# Fitting an antibody to an ABM domain-containing protein

The target is an ABM domain-containing protein: MKEKLVVVATVIAHQGKEDQLREALLELVSFAKTEPGFVQYDLHVSLERSGEFVFYEIWEDEQSLDLHNNTDSMKAFGAKAGQWIQSVTLNKYKRIS

The starting antibody Fv, with heavy and light chains each numbered sequentially: VH: QVQLQESGPGLVKPSETLSLTCTVSGFSISGKAWHWVRQAPGKGLEWLGVIGLYGKTYYNTPFTSRLTISVDTSKNQFSLKLSSVTAADTAVYYCARQSFSTLDHWGQGTLVTVSS VL: EIVLTQSPDFQSVTPKEKVTITCRASQSVGEFLHWYQQKPDQSPKLLIKHASTLLSGIPSRFSGSGSGTDFTLTINSLEAEDAATYYCQQSDSLLWTFGQGTKLEIK

Predicted structure:
Amino acid sequence: MKEKLVVVATVIAHQGKEDQLREALLELVSFAKTEPGFVQYDLHVSLERSGEFVFYEIWEDEQSLDLHNNTDSMKAFGAKAGQWIQSVTLNKYKRIS
Amino acid sequence: QVQLQESGPGLVKPSETLSLTCTVSGFSISGKAWHWVRQAPGKGLEWLGVIGLYGKTYYNTPFTSRLTISVDTSKNQFSLKLSSVTAADTAVYYCARQSFSTLDHWGQGTLVTVSS
Amino acid sequence: EIVLTQSPDFQSVTPKEKVTITCRASQSVGEFLHWYQQKPDQSPKLLIKHASTLLSGIPSRFSGSGSGTDFTLTINSLEAEDAATYYCQQSDSLLWTFGQGTKLEIK
């Protein structure tokens, strides 16, 4: 059984930029699913904190995640949406259940 | 000005291979995902498959044994081959560009008829 | 496979009327439901992405709503040029799927 790489990325919008960030984040989701090593790539909005979004991602391995982070889509996202982002936290996990 | 143009034979004999090419002009084929969609006469749209980044392909389930999608970056083209065709494969075939979540540019479509 | 079921299959409509077309997904697609218009002998044209985001150049009489499994395309005041077939499409999962289509005709 091969271990998959789990990623939780939390993205927090600047106040007043929540809708712009939301649309930009949505644009990544379907495209990520065409990438090599994709397993799961889901976007969530916080029910408790306005402007907080979470990606739950599963990739076959670290190489696949590295390719994703260097795609033209991710570069375009960064150039467009960076002005709307207060903070980004990315954490990597291994499933143990 | 972004344009997609399908080309290939309009008539294919049963049991042979249907082969189409989509020529992309106005931007580079690299870095995007490219789809084939078809439409039988009087019927709805049927998604056939996609070639994604680095040549990763996904094919609709009925076509996994017969369909091949490929890219030629030197010609800025991508192609469809569908083997062992029958009359049920008669359709207008569209190529299309994926922009994030959607198909934002489509070719004009080309009718392929499978007949003896 | 995610099956998209549109309703109605066909509708004959008087100009200026409000038209509602529905699309139901067999499982949740979140907001990854999109609407295309196809006029006779033409390629499909994207109208709405992510359930409700209207594309640039599309008349404001078109709107979309929904999330999860139930989605609606609305034309608030139908014009003659809106006679076409409308398709929903999901991009939540590969393999992508289209609804069977809804044909609108003018009475």

All structures here are computer models, and every effect on binding is predicted from them, not measured.

## Around the target's Leu26 and Glu27

The first mutant has isoleucine in place of heavy Phe100, whose ring in CDR-H3 rests against the target's Glu27 and Ser73. Predicted binding is weaker, and no reliable pose emerges. Isoleucine is also hydrophobic, so the ring's shape may matter. The parent, meaning the best design so far, stays until a mutant improves on it.

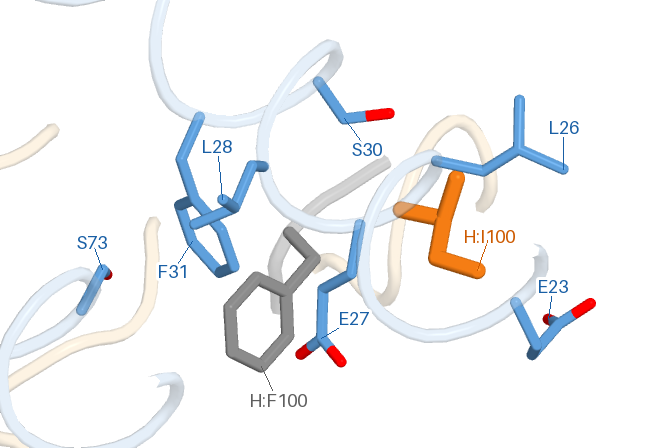
Isoleucine (orange) in place of heavy Phe100 (gray), with target residues including Glu27, Leu28 and Ser73 in blue. The close-ups each come from a single predicted structure, whose polar contacts are dashed; the text follows the consensus of the predictions, so the two can differ.

Next comes histidine in place of light Lys49, a framework residue that forms a salt bridge with the target's Glu27. The calculation disfavors the swap and leaves the pose uncertain. Shorter and mostly neutral, histidine probably cannot replace that charge pair.

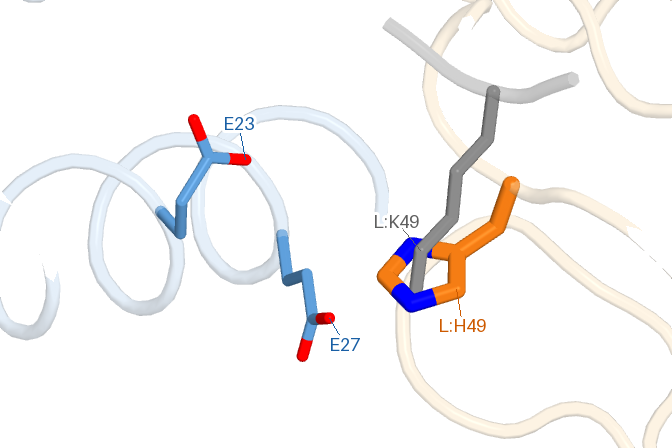
Histidine in place of light Lys49, near the target's Glu23 and Glu27.

Arginine in place of heavy Phe100 offers a positive charge where the ring meets the target's Glu27 and Ser73. Predicted affinity is lower, with no dependable pose. A possible attraction to the glutamate apparently does not make up for the ring.

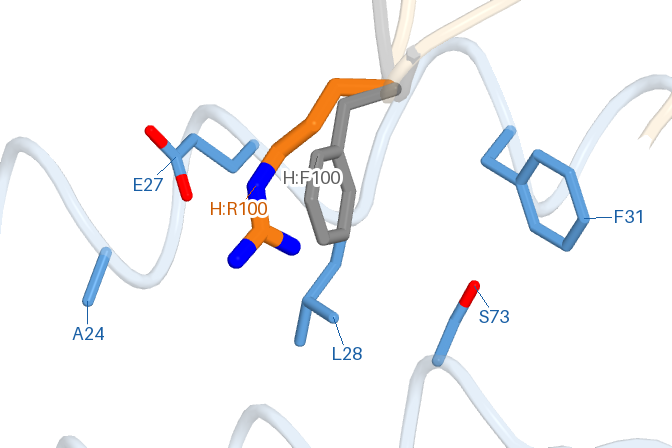
Arginine in place of heavy Phe100, laid onto the parent's pose by the target's Glu27, Leu28 and Ser73.

In CDR-L1, glutamine goes in place of light Phe32, which lies against the target's Leu26 and Val29. This mutant is disfavored and cannot be placed with confidence. A polar amide is likely a poor partner for these hydrophobic helix residues.

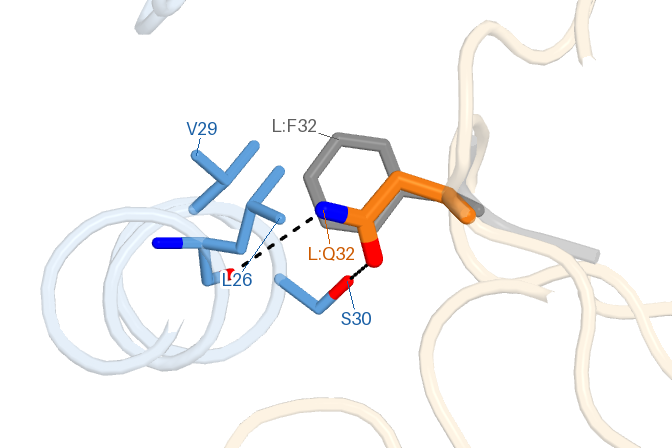
Glutamine in place of light Phe32, beside the target's Leu26, Val29 and Ser30.

Histidine in place of heavy Phe100 changes the kind of ring facing the target's Glu27 and Ser73. Predicted binding weakens, and the pose is unresolved. Aromaticity alone seems insufficient when the ring is smaller and more polar.

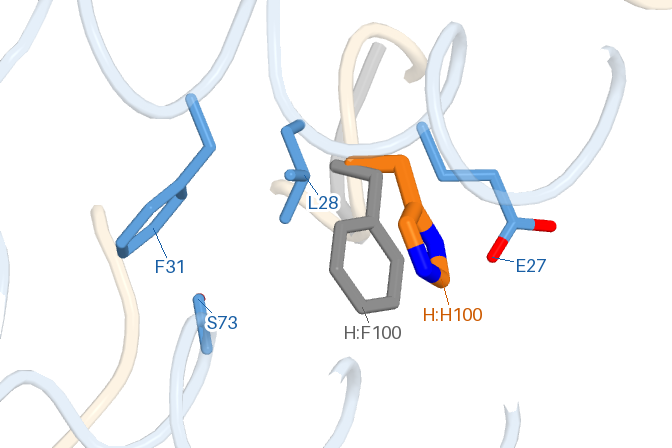
Histidine in place of heavy Phe100, overlaid on the parent's pose with the target's Glu27, Leu28 and Ser73.

The next swap is lysine in place of light Thr53, a CDR-L2 residue that grazes the target's Glu23. Predicted affinity is higher, and this mutant becomes the parent. Lysine also only brushes Glu23, so direct contact does not explain the gain, though longer-range attraction between opposite charges might.

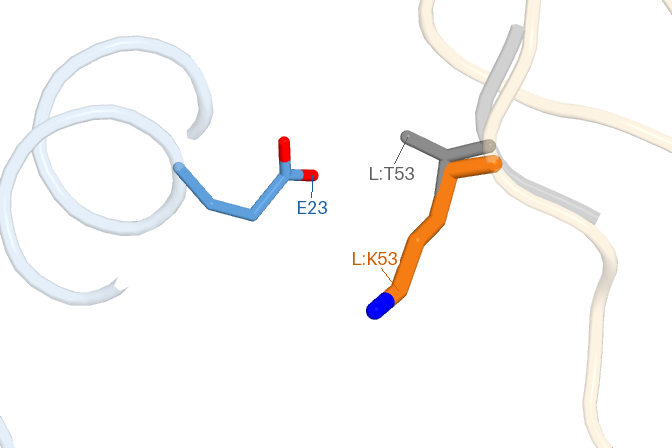
Lysine in place of light Thr53, near the target's Glu23.

## Around the target's Phe31 and Lys33

One mutant combines arginine in place of heavy Gly31 with arginine in place of light Asp92. The glycine skims the target's Phe31 and Asp72, while the aspartate holds the target's Lys33 through a salt bridge and a backbone hydrogen bond. Predicted binding is far weaker, without a trustworthy pose. Repulsion between light Arg92 and that lysine is plausible, but neither swap is tested alone.

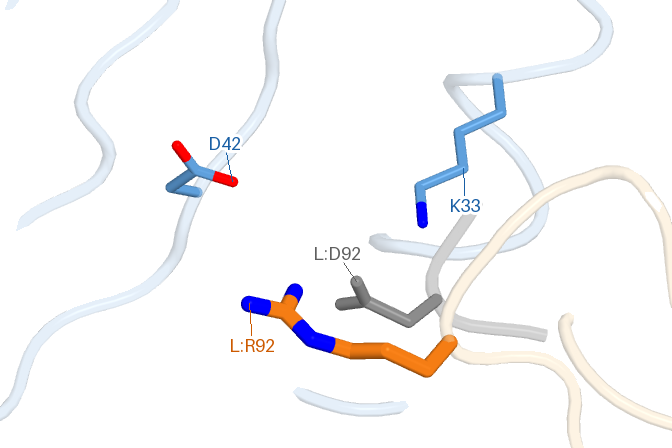
Arginine in place of light Asp92, with the target's Lys33 and Asp42.

Arginine in place of heavy Gly31, at the fringe of the target's Phe31 and Asp72, is now paired with serine in place of heavy Phe100, the ring against its Glu27 and Ser73. The calculation disfavors the pair.

Heavy Arg31 forms a salt bridge with the target's Asp72, and heavy Ser100 hydrogen-bonds to the target's Glu27 and the backbone of its Phe31. Heavy Ser101 gains a hydrogen bond to the target's Ser30, while light His50 loses its bond to the target's Glu23. New polar contacts must compete with water and may not repay the lost ring, although the swaps' effects cannot be separated.

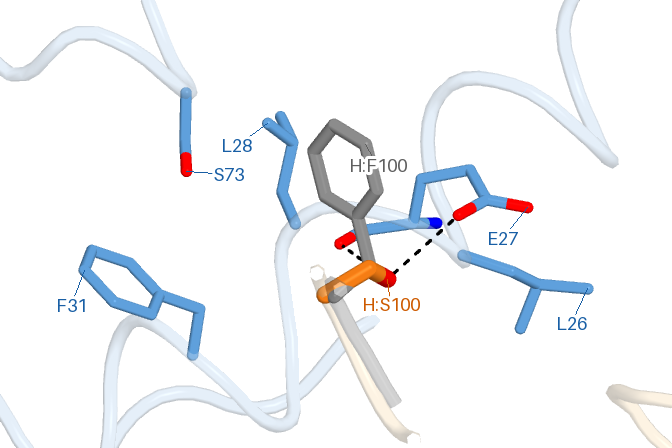
Serine in place of heavy Phe100, among the target's Glu27, Phe31 and Ser73.

Histidine in place of heavy Lys56 alters a CDR-H2 residue in only glancing contact with the target's Thr34 and Pro36. Predicted affinity falls sharply, and no pose is convincing. The parent's contacts do not explain so large a loss.

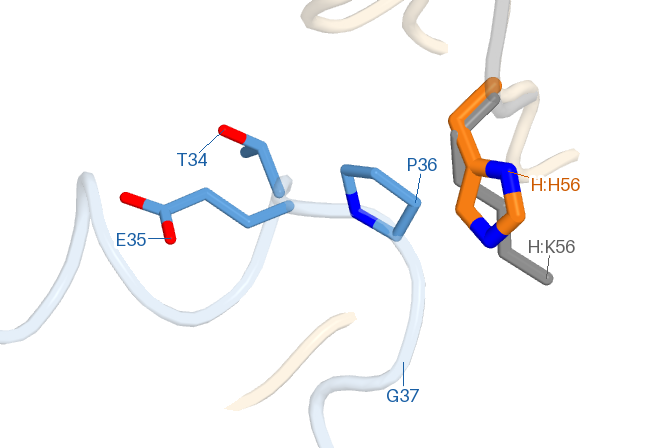
Histidine in place of heavy Lys56, near the target's Thr34, Glu35 and Pro36.

In CDR-L3, threonine goes in place of light Leu94, which leans on the target's Lys33 and Thr34. Predicted binding is much stronger, and the swap is carried forward. Threonine keeps the Lys33 contact but not the one with Thr34. Elsewhere, heavy Leu53 gains a backbone-to-backbone hydrogen bond with the target's Thr34, and heavy Gln98 meets the target's Phe31. The smaller side chain may let the target settle against the heavy chain.

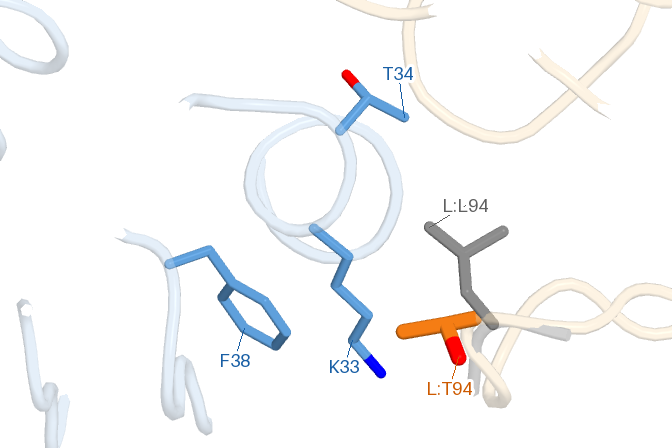
Threonine in place of light Leu94, beside the target's Lys33, Thr34 and Phe38.

Phenylalanine in place of heavy Tyr58 removes the hydroxyl from a residue that hydrogen-bonds to the backbone of the target's Lys33. Predicted affinity is lower than the new parent's. The remaining ring hardly reaches Lys33 and neighboring Thr34, suggesting that the hydrogen bond is tyrosine's main contribution.

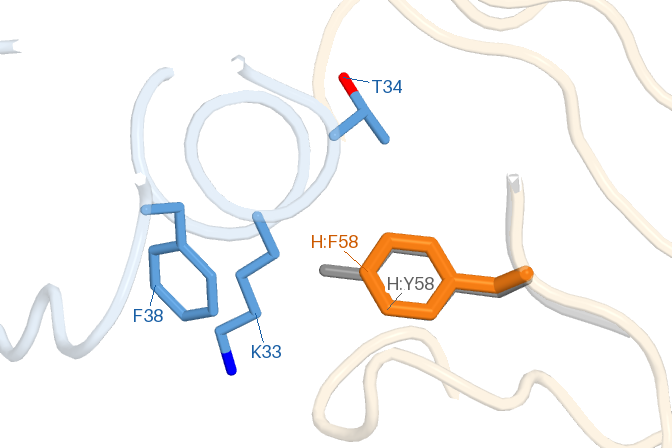
Phenylalanine in place of heavy Tyr58, with the target's Lys33 and Thr34.

## Along the target's helix, from Leu26 to Thr34

Serine in place of light Phe32 sets a hydroxyl where the ring covers the target's Leu26 and Val29. The calculation strongly disfavors it and finds no secure pose. Like glutamine, serine is polar, and it probably covers even less of this hydrophobic patch.

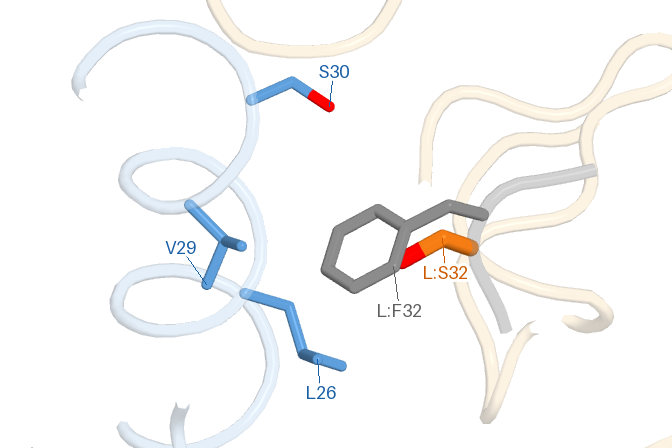
Serine in place of light Phe32, facing the target's Leu26 and Val29.

The following mutant carries phenylalanine in place of light Thr94, which sits against the target's Lys33. Predicted binding is weaker. The ring touches the target's Lys33 and Thr34, as leucine does. Light His50 gains packing against the target's Glu23, but heavy Gln98 loses its contact with the target's Phe31. Bulk here again seems to disturb the heavy chain's fit.

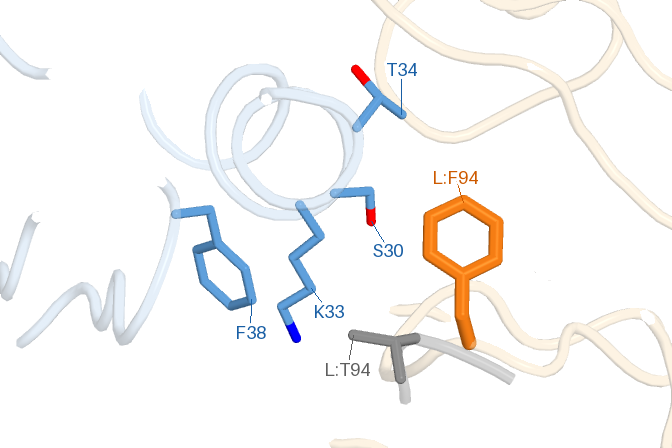
Phenylalanine in place of light Thr94, near the target's Lys33, Thr34 and Phe38.

Tyrosine in place of heavy Ser99, which has no consistent target contact, comes together with leucine in place of light Phe32, the ring over the target's Leu26 and Val29. The calculation favors this mutant, and both swaps join the parent.

Heavy Tyr99 also lacks a lasting contact, while light Leu32 stays against the target's Val29. Light Glu31 now touches the target's Leu26, heavy Ser101 hydrogen-bonds to that residue's backbone, and light His50 presses against the target's Glu23. Leucine may preserve hydrophobic cover while making room for neighbors, but neither swap can be credited alone.

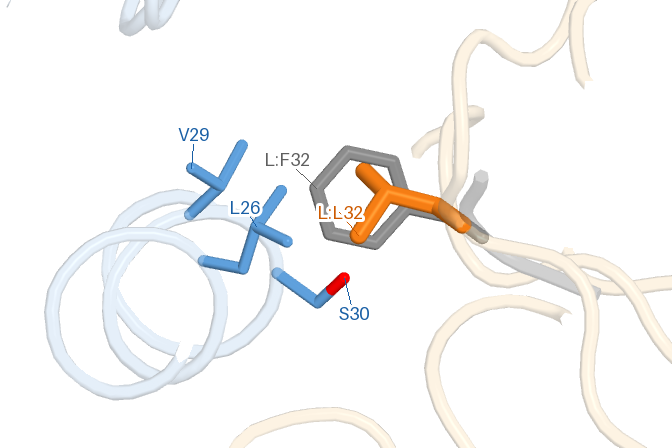
Leucine in place of light Phe32, beside the target's Leu26, Val29 and Ser30.

## CDR-H2 and the target's Pro36 loop

Serine in place of heavy Gly52 adds a side chain where the parent just reaches the target's Thr34. Predicted affinity is about the same, so the parent stays. Serine nestles against Thr34 and hydrogen-bonds to it, but heavy Ala33 loses its contact there. Heavy Leu53 also loses its backbone bond to Thr34 and its packing with the target's Glu35. Gains and losses appear to cancel.

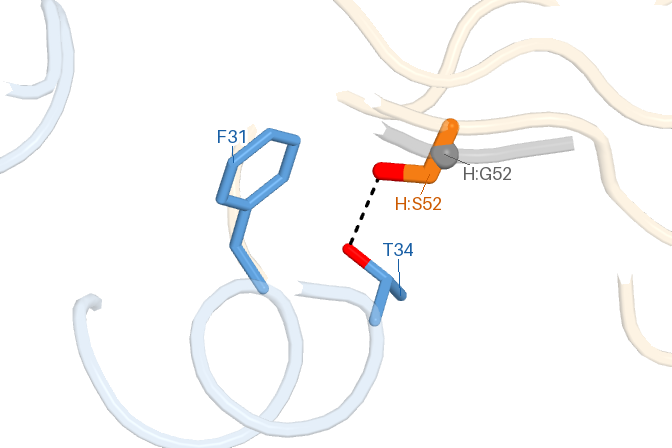
Serine in place of heavy Gly52, with the target's Phe31 and Thr34.

## The heavy chain's aromatic contacts

Tyrosine in place of heavy Phe100 adds a hydroxyl to a ring now lying among the target's Glu27, Leu28 and Ser73. Predicted binding is much weaker, and the pose is in doubt. The site may lack room or a bonding partner for the hydroxyl, consistent with a close fit to phenylalanine.

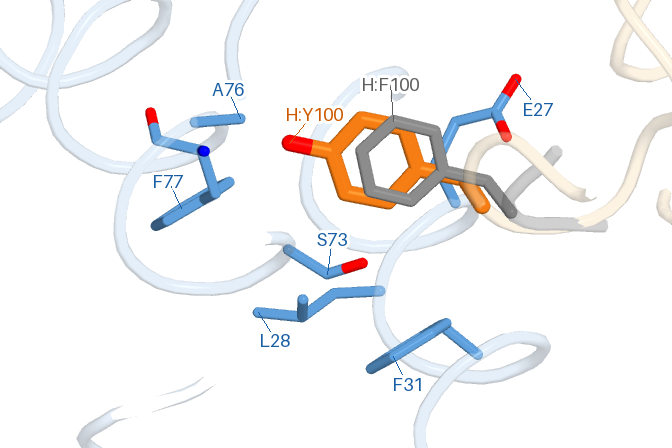
Tyrosine in place of heavy Phe100, among the target's Glu27, Leu28, Ser73, Ala76 and Phe77.

Aspartate in place of heavy Tyr54 trades a ring resting on the target's Pro36 for a short acid. Predicted affinity is essentially unchanged, and the parent is kept. Aspartate still contacts Pro36, so this contact does not seem to need a ring.

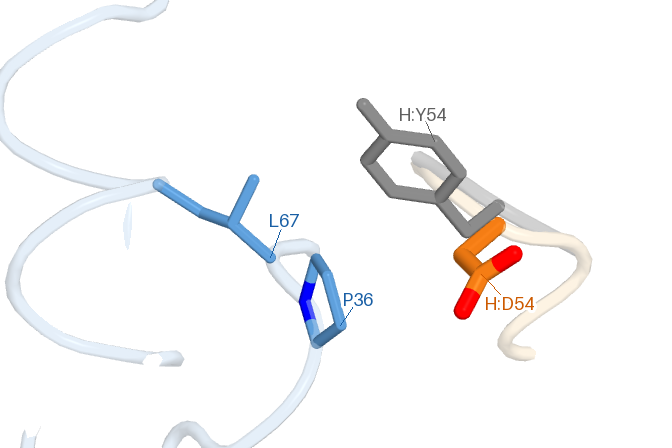
Aspartate in place of heavy Tyr54, near the target's Pro36 and Leu67.

## The whole interface

The best design of the series carries heavy Tyr99 and light Leu32, Lys53 and Thr94, and its predicted binding is far stronger than the starting antibody's. In its confidently modelled interface, light Lys53 rests against the target's Glu23, and light Thr94 reaches the target's Phe38 as well as Lys33.

Its sequence is: VH: QVQLQESGPGLVKPSETLSLTCTVSGFSISGKAWHWVRQAPGKGLEWLGVIGLYGKTYYNTPFTSRLTISVDTSKNQFSLKLSSVTAADTAVYYCARQYFSTLDHWGQGTLVTVSS VL: EIVLTQSPDFQSVTPKEKVTITCRASQSVGELLHWYQQKPDQSPKLLIKHASKLLSGIPSRFSGSGSGTDFTLTINSLEAEDAATYYCQQSDSTLWTFGQGTKLEIK

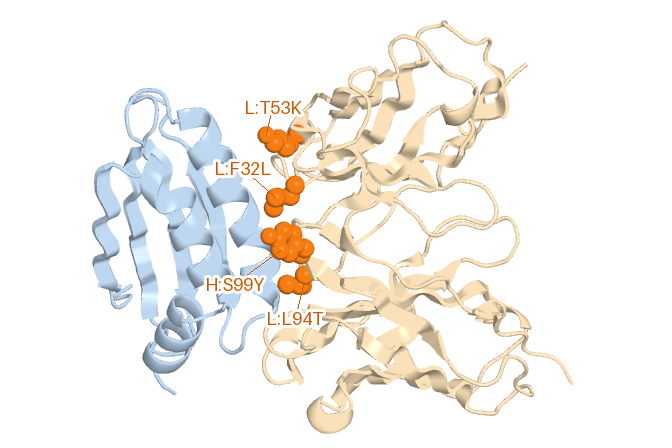
The final complex, with the target pale blue, the antibody pale orange and side chains that differ from the start as orange spheres.

Against this target, the predictions favor phenylalanine at heavy 100, beside the target's Glu27, Leu28 and Ser73, and a hydrophobic side chain at light 32, over its Val29. They prefer compact threonine at light 94 and a hydrogen-bonding tyrosine at heavy 58. The favored designs also match charges: light Lys49 and Lys53 face the target's Glu27 and Glu23, while light Asp92, changed only alongside another swap, pairs with its Lys33.

The calculations argue against polar residues at light 32, bulk at light 94, histidine at light 49 or heavy 56, and even close relatives of phenylalanine at heavy 100. Heavy 52 and 54 tolerate the swaps tried. An added hydrogen bond does not by itself raise predicted affinity, so weigh each new contact against those it displaces.